# A nanobody against a bacterial HIT domain-containing protein

The target, a HIT domain-containing protein: MDCLFCKIIKKEIPAEIIYEDDRSLAILDINPRAPGHAMVMPKIHSQTILDLPENKLGLLFEAVKKVAGLIQKGLKPEGFTIGINQGRISGQVIDHLHVHVIPRFEGDGGASVHSVVNNPPKESLKDIADKIKVKS

The starting nanobody: QWQLVESGGGLVQAGGSLRLSCTASGFIVRDVYSGWYRQTAGNEREWVAFILINGKIFYADSVKGRFTISRDNAKNTVYLQMNSLKPEDTAVYYCATISSKHGWRSSWGQGTPVTVSS

In silico complex, binder last:
């Protein structure tokens, strides 16, 4: 398997590992946006959140919580931005699901998740919601 | 077609030095993670040094302080400078690269033997 993250999980390629359990691994991002910028991933290879079995989604986010806690204790950030880039259009370069945990500090020059895109809808919120809702 | 060609292995006495080279063709080493691996008889290959796209470097504990990995983008070559060699460094050395675009590329079928005599 040619996946970079799978090779890191198997210890075939080195990384700065900050957390590991039976199901999940967390490493520091090599192009960090902040001190302690980490990526938390399932050890099972899944490309997106839609591909990961439902019974493993909870375990992944338990690991995210633990990793945020470790970073909080060690670096004392003022907050976090936690998110997933899904698909090439959103900036996913490695096709192995990973959750970014980005520590936030006063003066870090960052913004909120509202700033990621600027493509407001022309339709009403009700019309958009009607397209999304499950219809029986 | 891509190719990785390594050289620089040989027989050396303990305390000596060797410089291994891994020259790429068909792709650019600046755009890939690059590493050196070694394999002793009866063991699995293990990484010994890695240089990432952004220049960050990792060393295995067993070689830290003695080995230096570097990248010469103009020559499209990755080097492993091995100093203060010990008999336990005796192995076949391989180079490998990985990127999200092109996947894994390695010299697994070739390698360059290094023998360190006491």
């Amino acid at each position: 398997m040619d996946c970079l993250f799978c090779k890191i999980i198997k210890k075939e390629i080195p990384a700065e590992i900050i957390y590991e359990d039976d199901r999940s691994l967390a490493i520091l991002d090599i192009n960090p946006r902040a001190p302690g910028h980490a990526m938390v991933m399932p050890k099972i290879h899944s490309q997106t959140i839609l591909d990961l079995p439902e019974n493993k989604l909870g375990l992944l986010f338990e690991a995210v919580k633990k990793v945020a806690g470790l970073i909080q204790k060690g670096l004392k950030p003022e907050g976090f931005t936690i998110g997933i880039n899904q698909g090439r259009i959103s900036g996913q370069v490695i096709d192995h699901l990973h959750v970014h945990v980005i520590p936030r500090f006063e003066g870090d020059g960052g913004a909120s998740v509202h700033s990621v895109v600027n493509n407001p809808p022309k339709e009403s919120l009700k019309d958009i919601a009607d397209k999304i809702k499950v219809k029986s | 077609q891509w190719q990785l060609v390594e050289s620089g292995g040989g027989l050396v006495q303990a305390g000596g030095s060797l410089r291994l080279s891994c020259t790429a063709s068909g792709f650019i080493v600046r755009d890939v993670y690059s590493g050196w691996y070694r394999q002793t008889a009866g063991n699995e290959r293990e990484w010994v040094a890695f240089i990432l796209i952004n220049g960050k470097i990792f060393y295995a504990d067993s070689v830290k302080g003695r080995f230096t990995i570097s990248r010469d983008n103009a020559k499209n070559t990755v080097y492993l400078q091995m100093n203060s060699l010990k008999p336990e460094d005796t192995a076949v050395y391989y180079c490998a690269t990985i990127s999200s675009k092109h996947g894994w590329r390695s010299s697994w079928g070739q390698g360059t033997p290094v023998t360190v005599s006491s």

In the starting model, the binder's CDR2 loop covers target residues Ile13 to Glu16 and Ile30. CDR1 meets target Leu4, and CDR3 meets target Lys7 and Ile13. Framework residues reach target Glu12 and Pro14. Numbering is sequential along each chain, with no antibody scheme.

All structures here are computed, so every effect on binding is a prediction, not a measurement. Each round makes one substitution in the working design, the best binder so far.

## CDR2 and CDR1 beside target Ile30 and Leu4

Would N54F be a step backward, given that binder Asn54 hydrogen-bonds to the backbone of target Ile30? Yes, predicted binding worsens sharply. The variant cannot be placed reliably on the target. Phenylalanine's side chain cannot form that bond, which may be why.

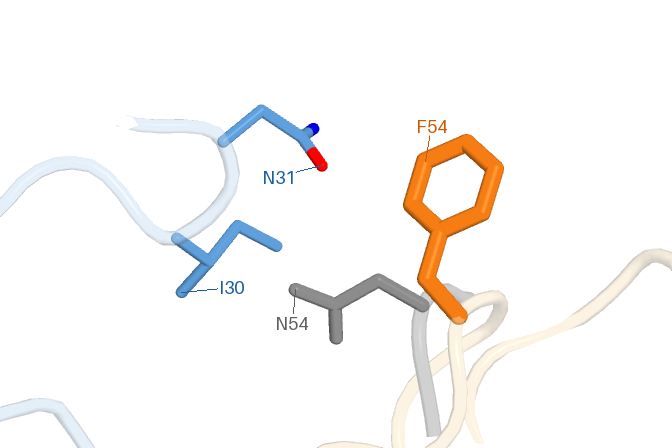
N54F beside target Ile30 and Asn31, with the old side chain gray, the new one orange and target residues blue. The close-ups each come from a single predicted structure, whose polar contacts are dashed; some don't hold up in repeat predictions, and the text doesn't count them.

How does Y33H, replacing a CDR1 tyrosine that rests on target Leu4, affect affinity? Predicted affinity decreases greatly. No trustworthy arrangement of the complex emerges; perhaps the smaller, more polar ring covers this nonpolar spot poorly.

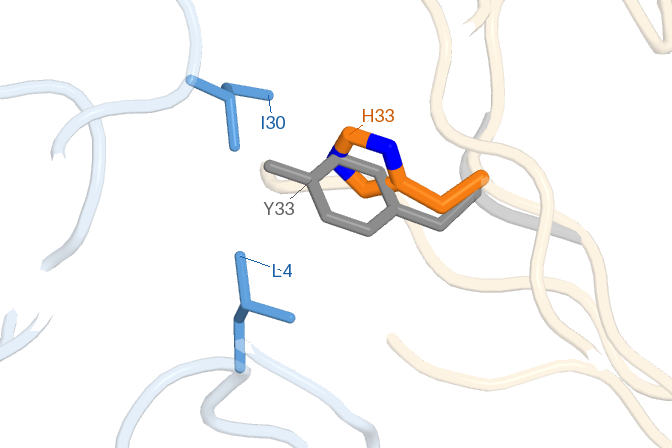
Y33H near target Leu4 and Ile30, with the variant laid onto the earlier design's pose.

## The CDR3 loop

Is binding impaired by S100R, at a binder serine with no steady target contact? Not at all; it is predicted to be enhanced, and S100R joins the working design. The arginine lies against target Val93, while binder Trp104 gains contact with target Ile94. The longer side chain probably spans a gap that serine cannot.

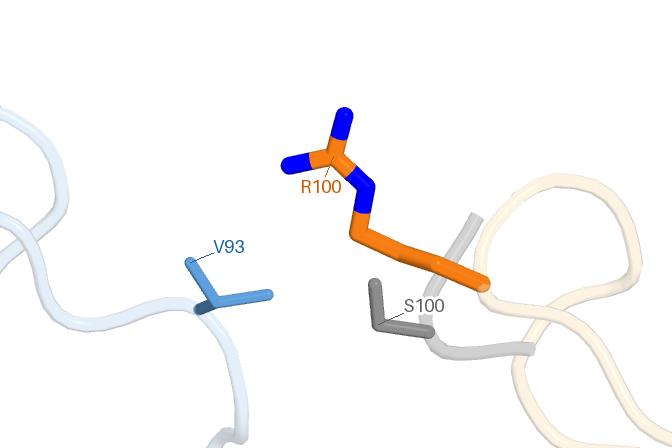
S100R beside target Val93.

Binder Ser106 only grazes target Lys7, so is the S106Y variant a weaker or stronger partner? Stronger, the prediction suggests, and S106Y is kept. The tyrosine lies against target Lys7 and hydrogen-bonds to target Glu12. It likely suits this spot by offering a ring to lysine's carbon chain and a hydroxyl to the acid.

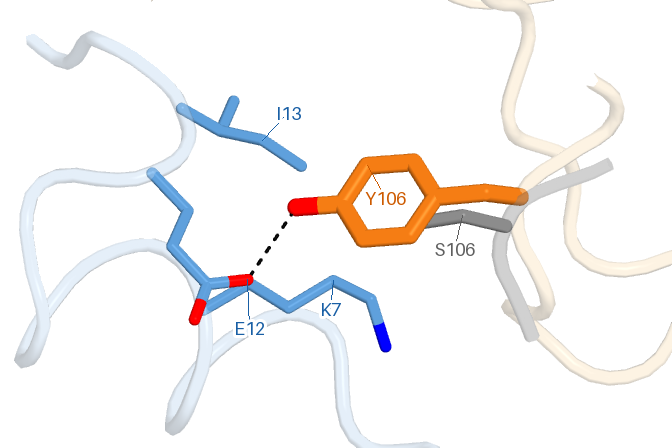
S106Y with target Lys7, Glu12 and Ile13.

## Tyrosines in CDR1 and CDR3

With binder Tyr33 now leaning on target Ile30, does Y33N help or hurt? It hurts predicted binding badly. Asparagine finds no lasting contact, and binder Leu52 takes over from Asn54 in packing against target Ile30. Together with Y33H, this suggests that the position needs a large, fairly nonpolar ring.

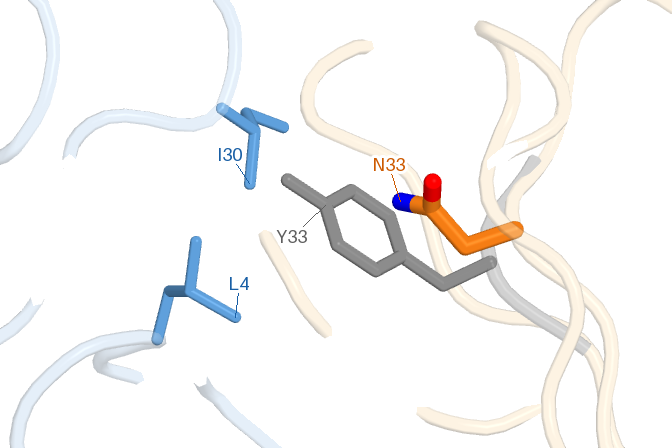
Y33N near target Leu4 and Ile30.

Does Y106D, replacing the tyrosine that meets target Lys7 and Glu12, make the binder stickier? No, it is computed to be far less sticky. Aspartate makes no steady contact, and binder Lys56 loses its salt bridge to target Glu16. Losing the ring and hydroxyl probably matters, and target Glu12 may also repel the new charge.

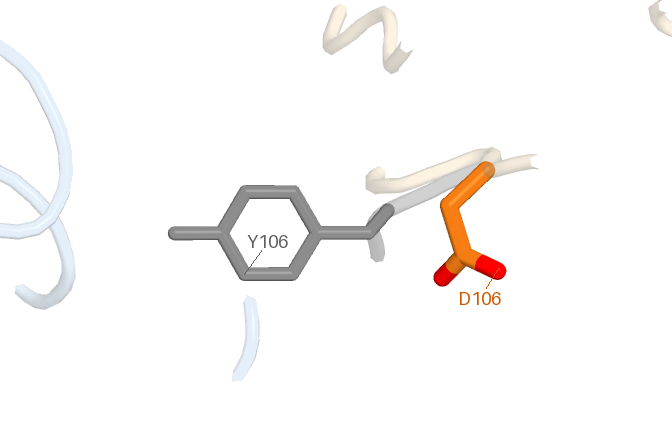
Y106D, with the old binder laid onto the new pose and no target residue close enough to draw.

## CDR2 around target Pro14

Would F58Y be a step backward, where binder Phe58 lies across target Pro14, Ala15 and Glu16? No, in the prediction it is more like standing still, and Phe58 stays. Tyrosine keeps those contacts and hydrogen-bonds to target Glu16, but binder Lys56 loses its salt bridge to that residue. The gain and loss may cancel.

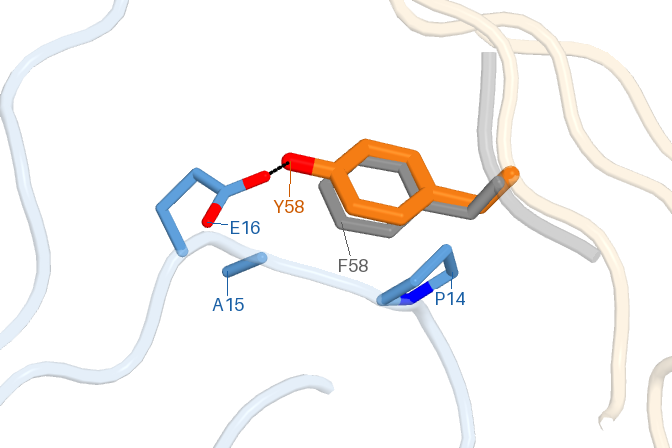
F58Y against target Pro14, Ala15 and Glu16.

What does L52Y do to affinity, at a binder leucine that now just brushes target Pro14 and Ile30? Predicted affinity increases, and L52Y is carried forward. Tyrosine contacts target Ile13 and Ile30 and hydrogen-bonds to the backbone of target Pro14. Binder Asn54 gains a hydrogen bond to target Asn31, and binder Lys56 and Phe58 reach target Ile30. This closer fit seems to outweigh losses that include the salt bridge from binder Lys56 to target Glu16.

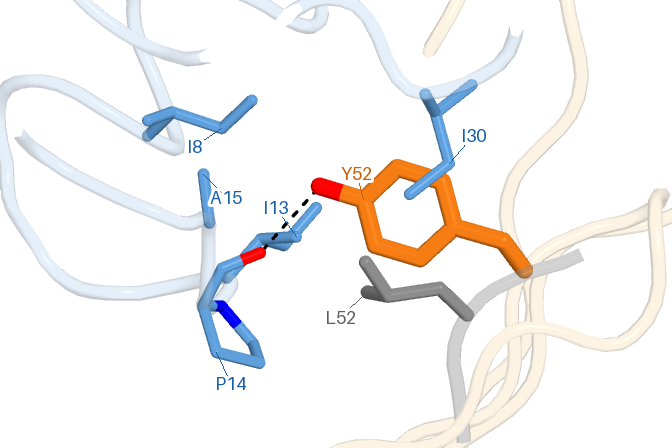
L52Y among target Ile8, Ile13, Pro14, Ala15 and Ile30.

Is binding impaired by F50L, which removes a binder ring from target Ile13 and Pro14? Yes, modelled binding is impaired. Leucine touches the same residues, so the contacts alone do not explain it. A broad, flat ring may simply cover them better.

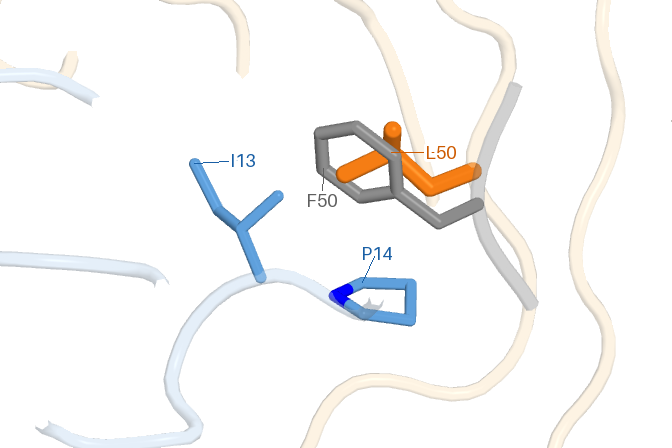
F50L against target Ile13 and Pro14.

With binder Phe58 now spanning target Pro14, Ala15, Glu16 and Ile30, is the F58V variant a weaker or stronger partner? Much weaker, by prediction. Valine keeps only target Pro14, and binder Tyr52 slips off target Ile13. The branched side chain seems too short for this surface.

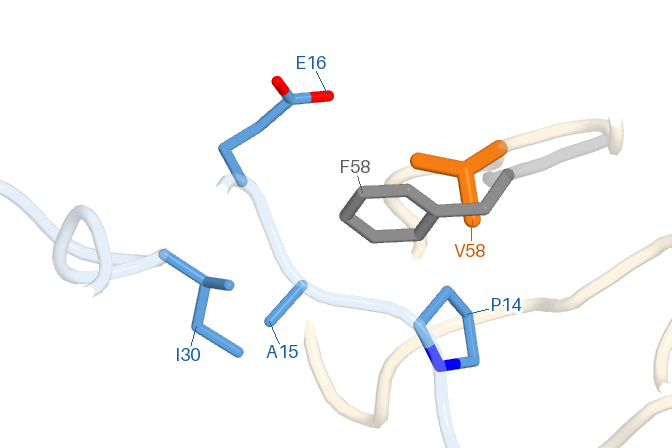
F58V with target Pro14, Ala15, Glu16 and Ile30.

## CDR3 at the target's N-terminus, and position 58 in CDR2

Does G103Y, at a binder glycine that scarcely meets target Asp2, help or hurt? Neither, in the computed result, so Gly103 remains. The tyrosine forms no consistent target contact, and added bulk presumably earns nothing without a surface to cover.

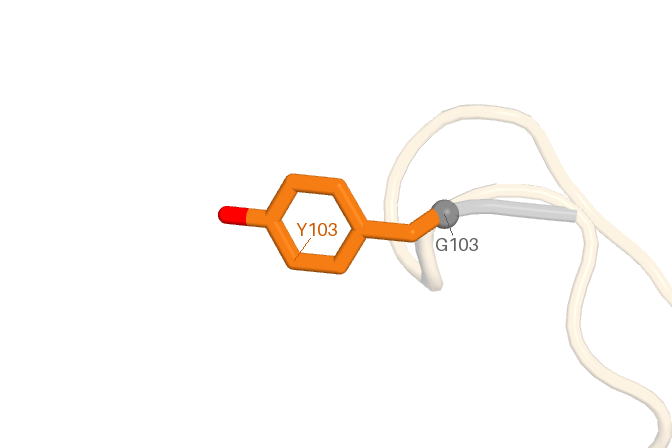
G103Y, with no target residue near enough to draw.

Does F58K, replacing the ring over target Pro14 to Glu16 and Ile30, make the binder stickier? No, it is predicted to be less sticky. On the target, lysine touches Pro14, hydrogen-bonds to the Ala15 backbone and forms a salt bridge with Glu16. It misses target Ile30, however, and binder Tyr52 loses target Ile13. The polar gains apparently do not repay the lost packing.

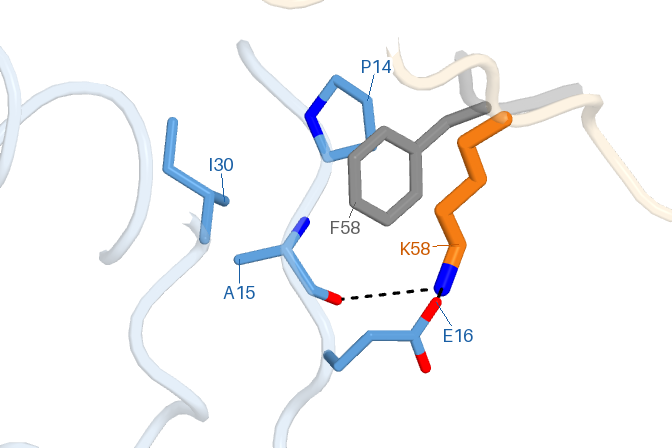
F58K with target Pro14, Ala15, Glu16 and Ile30.

Binder Trp104 sits against target Cys3, Leu4 and Ile94, and its backbone hydrogen-bonds to target Lys7. Would W104Y be a step backward? No, predicted binding holds about level, and Trp104 stays. Tyrosine keeps everything except target Ile94, while binder Arg100 no longer sits close to the like charge of target Arg88. Those changes may offset each other, or both may be minor.

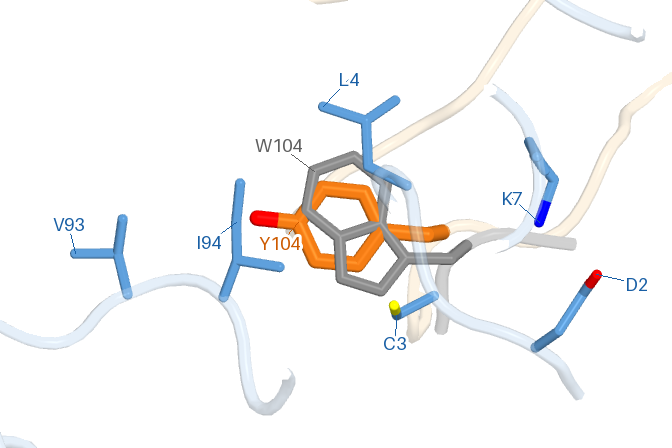
W104Y among target Asp2, Cys3, Leu4, Lys7, Val93 and Ile94.

## The CDR2 rings beside target Ile30

How does affinity respond to F58N, which swaps the ring covering target Pro14 to Glu16 and Ile30 for an amide? Computed affinity decreases steeply. Like valine, asparagine holds only target Pro14, and binder Tyr52 again loses target Ile13. Since one is nonpolar and the other polar, short reach is the likely shared problem.

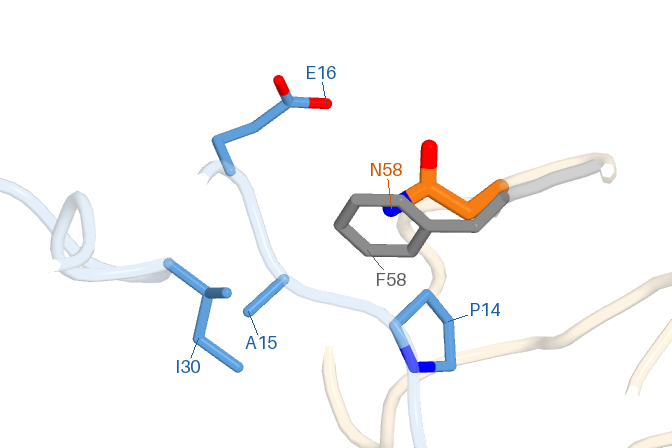
F58N with target Pro14, Ala15, Glu16 and Ile30.

Is binding impaired by F58L, which puts a nonpolar chain in place of that same ring? Yes, predicted binding is impaired, though less than with valine or asparagine. Leucine retains target Pro14, Ala15 and Glu16, which probably softens the loss. It misses target Ile30, and binder Tyr52 parts from target Ile13.

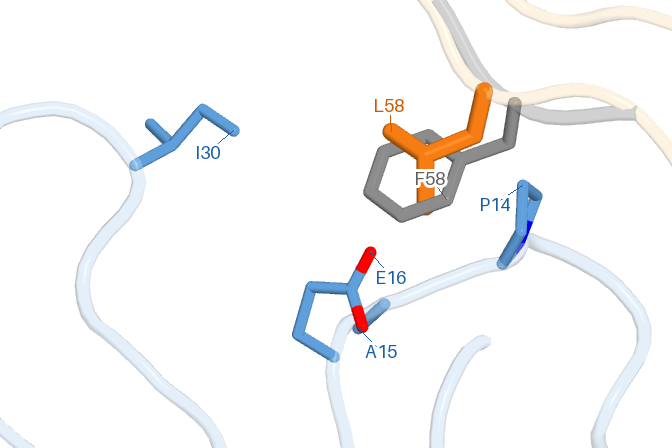
F58L with target Pro14, Ala15, Glu16 and Ile30.

Binder Tyr52 touches target Ile13 and Ile30 and hydrogen-bonds to the backbone of target Pro14. Is the Y52R variant a weaker or stronger partner? Far weaker, the model suggests. Arginine keeps only target Ile30; binder Lys56 and Phe58 lose that residue, and binder Asn54 loses its bond to target Asn31. A flexible, charged chain probably cannot organize this nonpolar patch as tyrosine does.

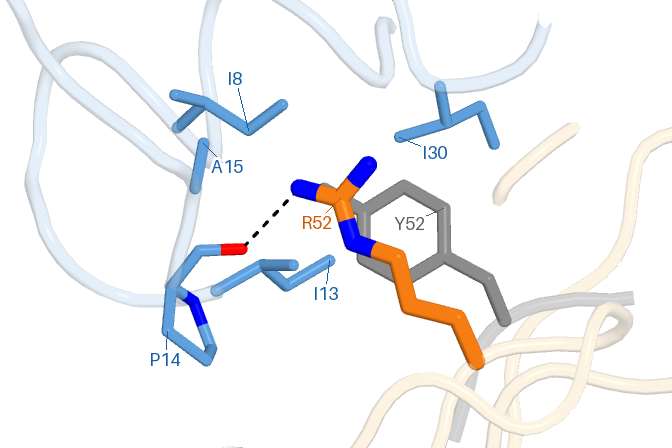
Y52R among target Ile8, Ile13, Pro14, Ala15 and Ile30.

Does F58M, replacing the ring on target Pro14 to Glu16 and Ile30, help or hurt? It hurts predicted binding. Like leucine, methionine keeps target Pro14, Ala15 and Glu16 but not Ile30, and binder Tyr52 loses target Ile13. Nonpolar length seems only a partial substitute for an aromatic face.

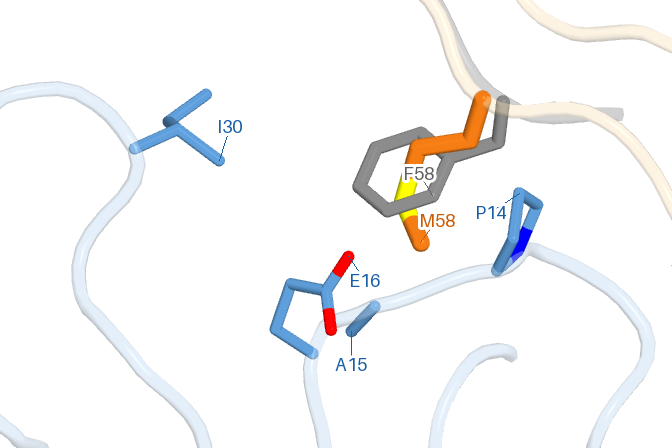
F58M with target Pro14, Ala15, Glu16 and Ile30.

## The whole interface

The best design carries L52Y/S100R/S106Y and is predicted to bind far better than the starting nanobody.

Its sequence: QWQLVESGGGLVQAGGSLRLSCTASGFIVRDVYSGWYRQTAGNEREWVAFIYINGKIFYADSVKGRFTISRDNAKNTVYLQMNSLKPEDTAVYYCATISRKHGWRYSWGQGTPVTVSS

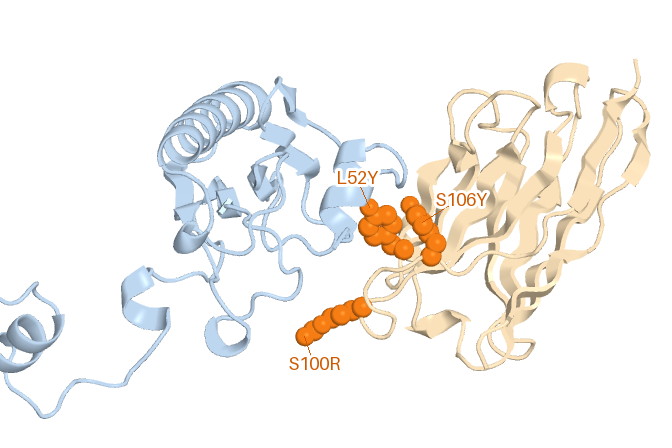
The final complex, with the target pale blue, the binder pale orange and the side chains that differ from the start as orange spheres.

The predictions favor aromatic side chains at binder positions 50, 52 and 58, covering the target's stretch from Ile13 to Glu16 and its Ile30. Phenylalanine suits 50, and tyrosine at 52 adds a hydrogen bond to the target backbone. At 58, phenylalanine and tyrosine fare alike, although that comparison precedes L52Y.

Around this core, the models favor binder Tyr33 near target Leu4 and binder Asn54 bonded to the backbone of target Ile30. In CDR3 they favor Tyr106 against target Lys7 and Glu12, and the long Arg100 reaching target Val93. Either tryptophan or tyrosine serves at binder position 104.

The predictions argue most strongly against short side chains at binder position 58, smaller polar ones at 33, phenylalanine at 54, arginine at 52 and aspartate at 106. On this target, new polar bonds appear to pay when they come with added packing, as at binder positions 52 and 106, and not when they replace it.